The starting design is a 74-residue minibinder of three helices, set against a bacterial DUF1934 domain-containing protein.

Target sequence: MTSNAKDIQVQLVTEIRDTDRKETMEVNEAGQFFARGQTQVITFTEHPDEGDPVNTMITVKPGHVSIKRSGGIDMRQVFQPEVETENLYHHTYGDFHMKTYTEEMEFSSLDEAMGGRLFLHYQMTLNHEVTQDHRLTLTFEEESES

Starting binder sequence: MEYERILERLYELVEKYGLQNNPEVQMLLFIAQVLIRELERAGSPEEREELESAAEPVLEPLREIIERAERRRQ

Predicted structure:
């Protein structure tokens, strides 16, 4: 039960662009940060106006980031710099395998600021028909106690 | 064309009901976009029927989300 997790405030902004449209998604939620060895983990829950909450777990290792969403959406994405990876989206009507090419990946943790930043720039493609450009920026800050 | 109008209508409804931040909606829209482009390039009636059958499981949940959002605004 007890862990070394720190309570944090998360802001996640994702910019999506393709030939049809440009969209910006924003999440602001309380969450948790913990580290073990070279692995750092960020967790939070999204509360969309429609559908079930989405539990999000982001795991950061040297040269490797994964994002797992469960609940209202069931999806796992893997990012490795300048590598094409497979992402899996599970829906009751079928599984969808997508290709992700990670163009840029940056993660920093600011000890003095008690927070950090993750940036991912990647292309996501399904069936070689549509490619979406994604720019994901997550910032987190340790929550202060009064 | 007919399918492009379906996509444009879906984009309009997602905006109208404020569903842009919904991750399921965004993923379903992406999949729908891909399937509709495959339909535009279908080379035979048989291929078209297969693709239309594949599109329904994506469009149905998306319509359901939109309908729920519409009811909540009332």
């Amino acid at each position: 039960m007890t862990s070394n997790a720190k309570d944090i405030q998360v802001q996640l902004v994702t910019e999506i662009r393709d030939t049809d449209r440009k969209e910006t998604m924003e999440v602001n939620e309380a969450g948790q940060f913990f580290a073990r060895g070279q692995t750092q983990v960020i967790t939070f829950t999204e509360h969309p106006d429609e559908g079930d909450p989405v539990n999000t777990m982001i795991t950061v290792k040297p040269g490797h980031v994964s994002i797992k969403r469960s609940g209202g959406i069931d999806m796992r994405q893997v990012f490795q710099p300048e590598v094409e990876t497979e992402n899996l989206y599970h829906h009751t009507y079928g599984d969808f395998h997508m290709k992700t090419y990670t163009e840029e990946m940056e993660f920093s943790s600011l000890d003095e600021a008690m927070g950090g930043r993750l940036f991912l720039h990647y292309q996501m493609t399904l069936n070689h028909e549509v490619t979406q450009d994604h720019r994901l920026t997550l910032t987190f800050e340790e929550e202060s106690e009064s | 064309m007919e399918y492009e109008r379906i996509l444009e209508r879906l984009y309009e409804l997602v905006e109208k009901y404020g569903l842009q931040n919904n991750p399921e909606v965004q993923m379903l829209l992406f999949i729908a976009q891909v399937l509709i482009r495959e339909l535009e390039r279908a080379g035979s009636p048989e291929e078209r029927e297969e693709l239309e059958s594949a599109a329904e499981p994506v469009l149905e949940p998306l319509r359901e989300i939109i309908e729920r959002a519409e009811r909540r605004r009332q």

All structures and binding effects described here are predicted by computer, and none has been measured at the bench.

The binder's second helix lies across the target's strands, where its M27, F30, I31 and V34 meet a largely hydrophobic patch that includes target M75, Y89, F96, M98, L126 and V130. To one side, binder Y11, Q33 and R37 converge on D20 in a target loop. The third helix passes target H91 and Y93 and offers R68 and R72 to target E50. Each mutant is made from the incumbent, the best design so far, and compared with it. Mutations are always in the binder.

We begin with Q33N and V58A. In helix 2, Q33 hydrogen-bonds to target D20 and rests on V130, while V58 in helix 3 only grazes target F96. The mutant underperforms in silico. A58 gains a backbone hydrogen bond to target H91, but both N33 and binder Y11 lose hold of D20. Asparagine is one methylene shorter than glutamine and probably cannot span the gap.

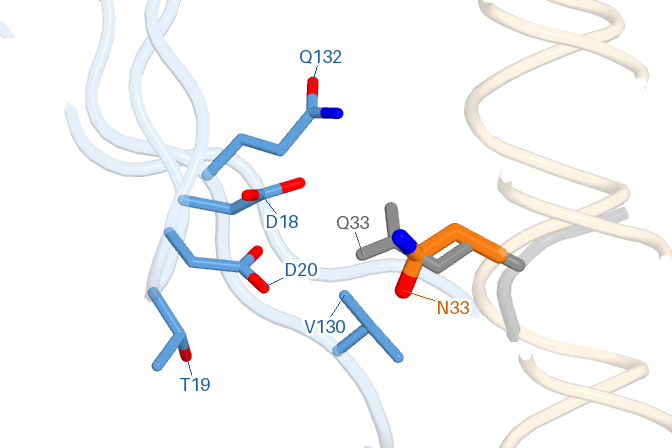
Q33N near target D18, D20 and V130, with the old side chain gray, the new one orange and target residues blue. The close-ups each come from a single predicted structure, whose polar contacts are dashed; some don't hold up in repeat predictions, and the text doesn't count them.

Next come Y11R and L28H. Y11, in helix 1, hydrogen-bonds to target D20 and lies against D20 and R21; L28, in helix 2, brushes target Y89 and H91. The pair is computed to be unfavorable. Although H28 makes a hydrogen bond to H91, R11 gives up D20 and sits beside the positive R21, which also loses its bond to binder Q26. Charge repulsion is a plausible cause.

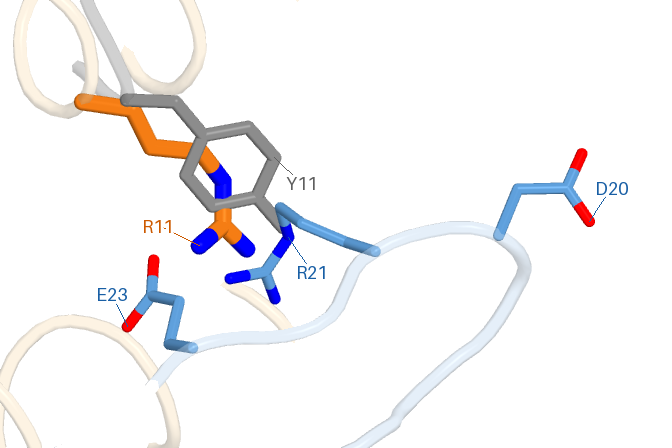
Y11R with target D20, R21 and E23.

Q33N returns alongside R37Q. One turn along from Q33, R37 forms a salt bridge with target D20 and a hydrogen bond to T19. By the model, this mutant is less likely to bind. Q37 merely leans on target V130, N33 falls short again, and binder Y11 lets go of D20. That acidic side chain has lost its polar partners, which likely explains the decline.

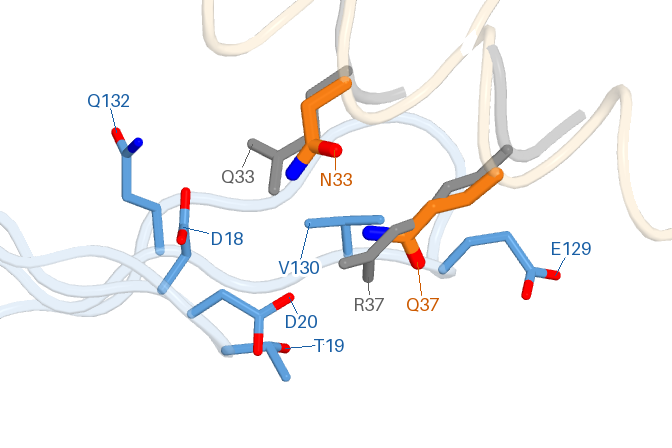
Q33N and R37Q with target T19, D20 and V130.

Now Y11R is paired with P61L, replacing a helix 3 proline that touches target H91 and Y93. The combination is predicted to be harmful. L61 keeps only Y93, and R11 again crowds target R21. The recurring charge clash makes the arginine a suspect, though the leucine may contribute.

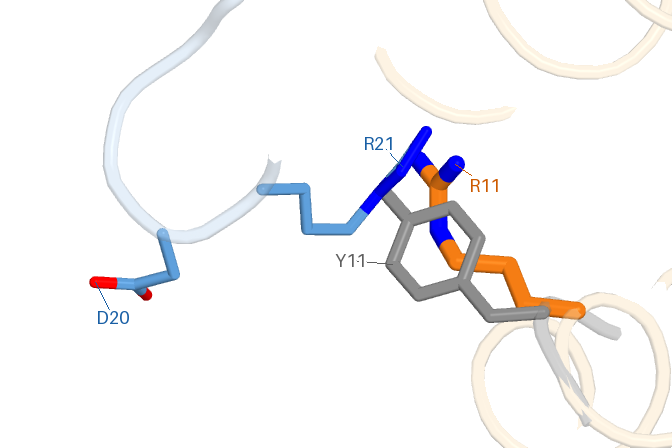
Y11R beside target D20 and R21.

Another mutant combines Y11R with I6T, at a helix 1 position that has no lasting contact with the target. It underperforms the incumbent in silico. T6 stays out of the interface, while R11 sits near target R21 and binder Q26 and Q33 lose their hydrogen bonds. This points more directly at position 11, although I6T could affect the binder's own fold.

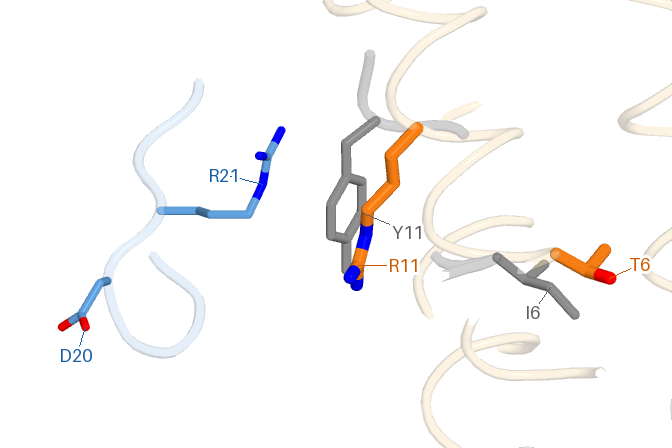
Y11R and I6T, shown with target D20 and R21.

P57S and A69G both alter helix 3, where P57 rests against target Y93 and A69 against target E50. Together they are predicted to be harmless but no help, so the incumbent stays. Both contacts fade to a light touch, suggesting that neither carries much of the interface.

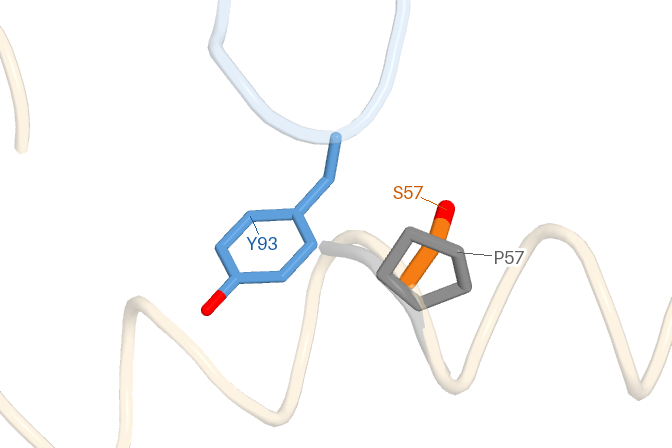
P57S next to target Y93.

Q33N is then joined by R41I, which removes a helix 2 arginine that forms a salt bridge with target E129. The result is computed to be unfavorable. I41 scarcely reaches E129, and N33 and binder Y11 are again parted from target D20. Binder R37 gains a salt bridge to target D18, apparently too little compensation. Q33N has now disturbed the D20 site with each of its partners.

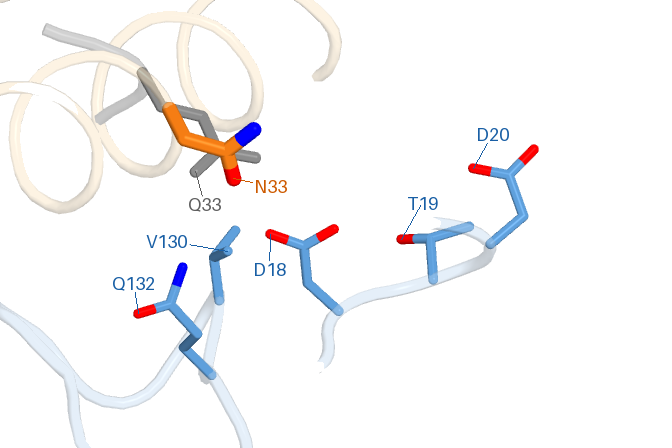
Q33N among target D18, T19, D20 and V130.

L19P and R68E change two neighbors of target E50: L19, in the loop after helix 1, lies against it, and R68 forms a salt bridge with it. The model makes this mutant far less likely to bind. P19 hardly meets E50, E68 leaves the interface, and binder N21 loses a hydrogen bond to the target backbone. Reversing the charge probably repels E50, and proline may also distort the loop.

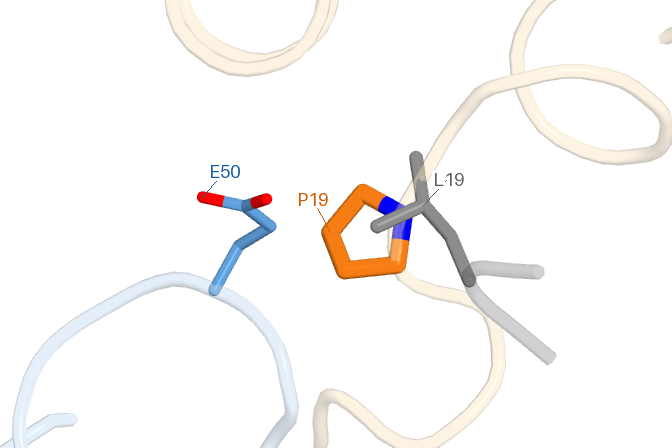
L19P beside target E50.

Y11R is tried with P57G, exchanging the tyrosine at target D20 and the proline at target Y93. This pairing is predicted to be harmful. G57 retains only a faint contact, and R11 once more lies by target R21 as the hydrogen bonds from binder Q26 and Q33 disappear. Since losing P57 was tolerated earlier, the arginine is the likelier cause.

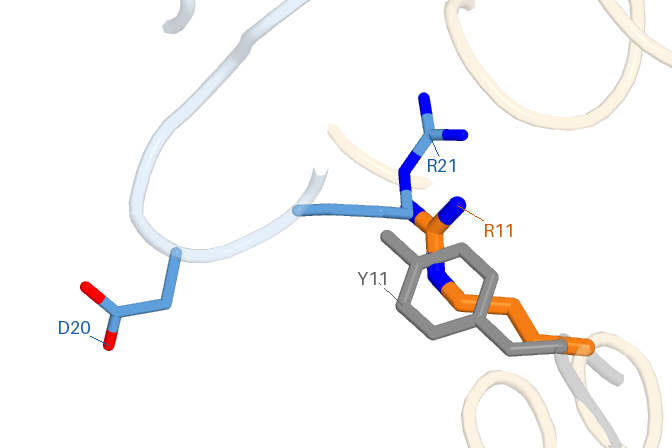
Y11R with target D20 and R21.

Q26E and R37E put two acids into helix 2. Q26 hydrogen-bonds to target R21 and touches M25, while R37 holds target T19 and D20. In silico, the mutant underperforms by a wide margin. E26 settles against target I16 and M25 without pairing with R21, and E37 loses both partners. An acid near D20 should be repelled, which may be why this fares worse than the mutant carrying neutral Q37.

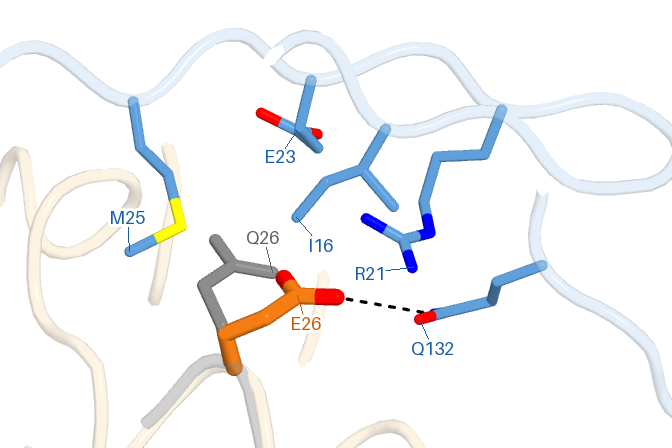
Q26E with target I16, R21 and M25.

L28M and F30L are both hydrophobic swaps. L28 sits at the margin of the interface, whereas F30 spreads over target M98, M124, T125, L126, V130 and Q132. The pair is computed to be unfavorable. M28 makes no stable contact, and L30 reaches only L126, V130 and Q132. Leucine seems too small for the space that the aromatic ring fills.

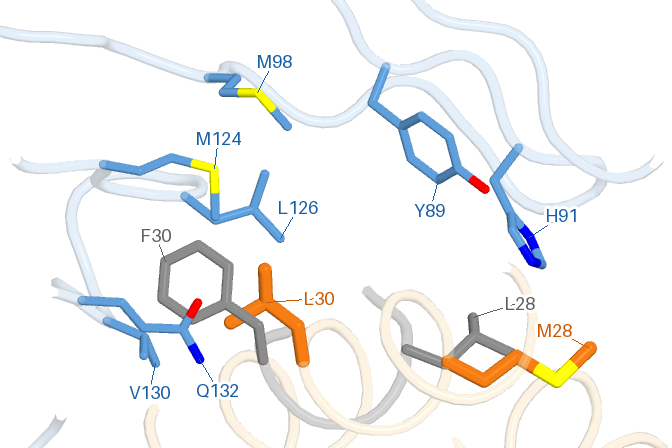
F30L and L28M with target Y89, H91, M98, M124 and L126.

The next mutant carries Y11E and V34L. Y11 is a partner of target D20, and V34 nestles against target L126, N127, E129 and V130. The changes are predicted to be very harmful. The binder shifts, putting L34 against target T125, L126 and Q132, and E11 near the like-charged target E23. Extra bulk at 34 may force the move, and neither charge tried at 11 reproduces the tyrosine's contacts.

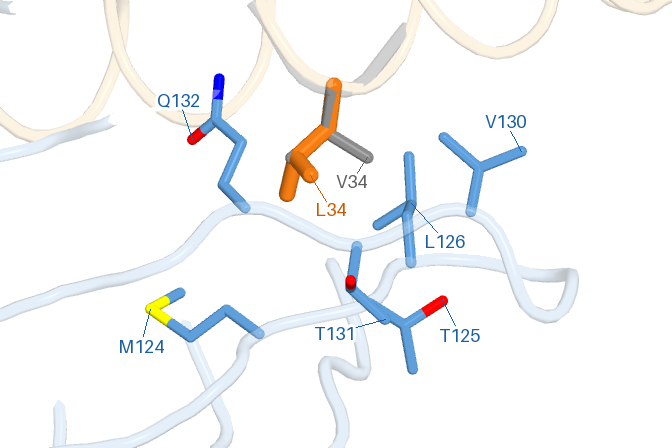
V34L with target T125, L126, V130 and Q132, the old binder overlaid on the new pose.

P23I is combined with P57G. P23, at the start of helix 2, only skims target M25, E46, P48, V54 and I73, and P57 rests on target Y93. The mutant outperforms the incumbent in silico and replaces it, so both mutations carry forward. I23 fits against target M25, R69 and I73, binder M27 gains target M124, and G57 just brushes Y93. The larger hydrophobic side chain probably fills space that proline left open, though it is not tested alone.

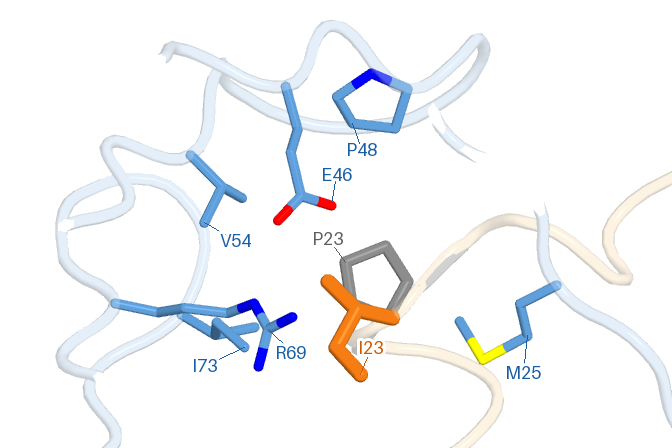
P23I among target M25, V54, R69 and I73.

On this new background come I31L and A69N. I31 contacts target Y89, F96 and M98, and A69 now lies against target E50 with a backbone hydrogen bond to it. By the model, the mutant is less likely to bind. L31 keeps the same neighbors, but N69 and binder L19 both slip from E50. Asparagine may fit poorly there, or leucine's shape may matter in ways the contacts do not show.

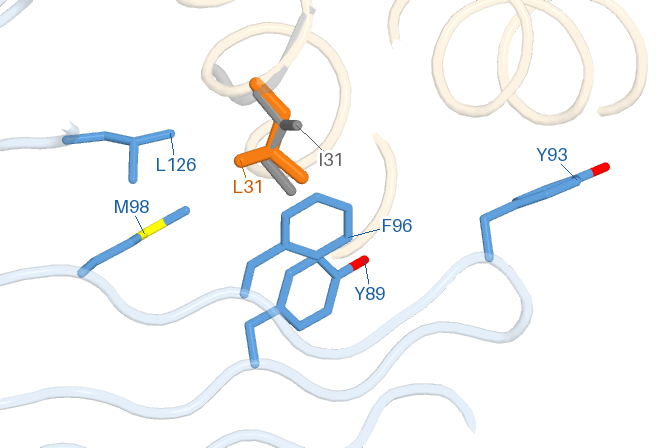
I31L with target Y89, F96 and M98.

N21S and E38M act at opposite ends of helix 2. In the preceding loop, N21 hydrogen-bonds to the backbone of target E26; E38 hydrogen-bonds to target N127 but lies close to the acidic E129. The pair is computed to be favorable, and this mutant becomes the incumbent. S21 preserves the backbone bond and touches target M25, while M38 lies along N127 and E129. Relief of charge repulsion may outweigh the lost hydrogen bond, but the serine could share the credit.

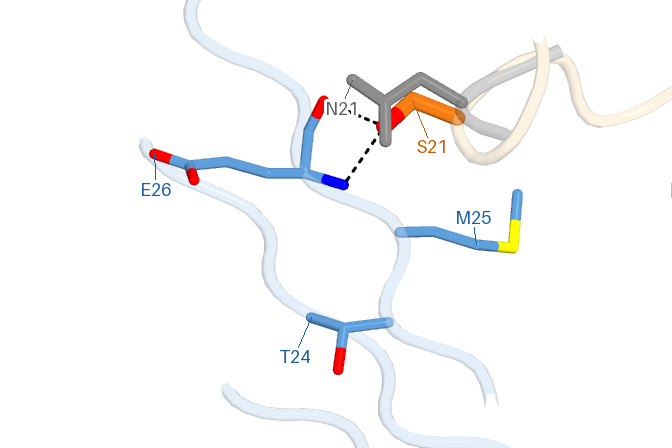
N21S beside target T24, M25 and E26.

I31V and R41K are conservative changes. In the incumbent, I31 contacts target Y89 and F96, and R41 now only grazes target E129. The mutant is about as likely to bind, by the model, and is not kept. V31 holds both aromatic neighbors, and K41 forms a salt bridge with E129. A bridge at the edge of the interface may be too exposed to water to add much.

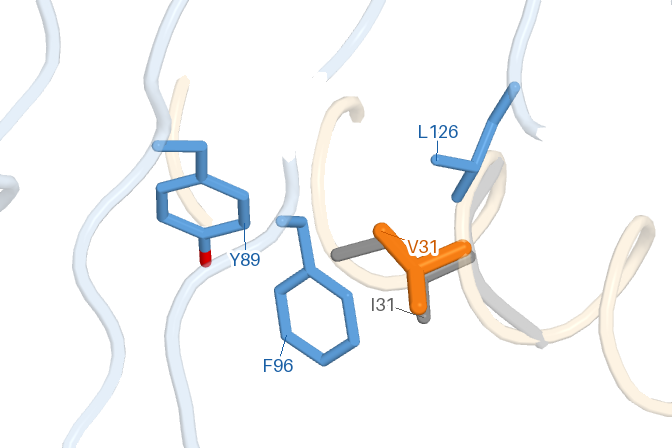
I31V with target Y89, F96 and L126.

E15R and Q20V follow. E15, in helix 1, has no regular target partner, and Q20, in the loop, touches target E23. Their combined effect is computed to be neutral, leaving the incumbent in place. R15 forms a salt bridge with E23 and V20 keeps the old contact, but binder M27 and F30 lose target M98. Gains at the rim may be offset in the center.

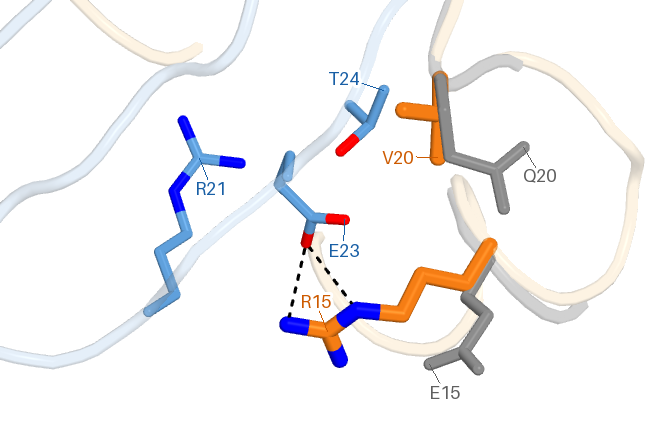
Q20V and E15R with target R21, E23 and T24.

E15R is also tried with I31V, again changing the unengaged glutamate and the isoleucine at target Y89 and F96. The pair is predicted to be harmless, without benefit, and is not adopted. V31 keeps its contacts, while R15 only brushes target R21, so its earlier salt bridge appears unreliable. Valine, branched at the beta carbon like isoleucine, seems an adequate substitute.

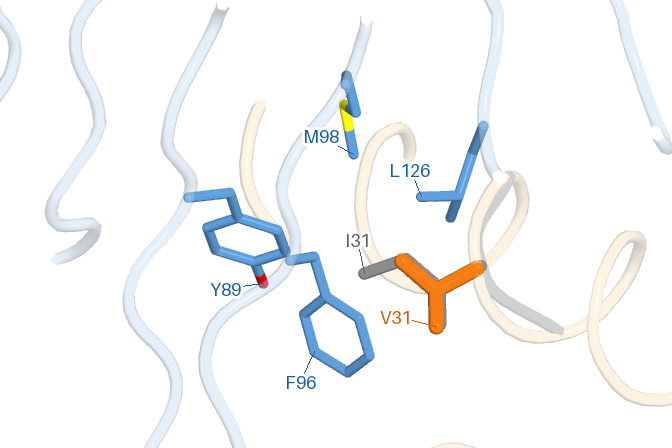
I31V with target Y89, F96 and M98.

The best design overall carries N21S, P23I, E38M and P57G. It outperforms the starting design in silico, and its interface is predicted with confidence.

Final binder sequence: MEYERILERLYELVEKYGLQSNIEVQMLLFIAQVLIRMLERAGSPEEREELESAAEGVLEPLREIIERAERRRQ

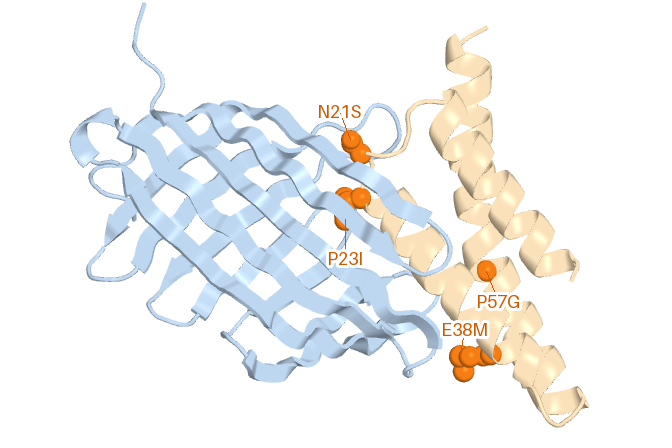
The whole final complex, with the target pale blue, the binder pale orange and side chains that differ from the start as orange spheres.

For this target, the predictions favor a hydrophobic helix face held between polar anchors. On the binder, that face is best served by isoleucine at 23, methionine at 27, a large aromatic ring at 30, isoleucine or valine at 31 and a compact valine at 34. The target's D20 loop is best met by Y11, a full-length Q33 and a positive R37, with binder Q26 bonding to target R21. Target E50 is matched by binder R68 and R72, with L19 and a small residue at 69 alongside. Serine at binder 21 and an uncharged side chain at 38 are favored together, while positions 15, 20 and 57 appear tolerant.

The predictions argue against a charge at binder 11, shortening 30 or 33, enlarging 34, and placing acids opposite target D20 or E50. Because the mutations came in pairs, these preferences remain inferences, best supported where the same pattern recurs with different partners.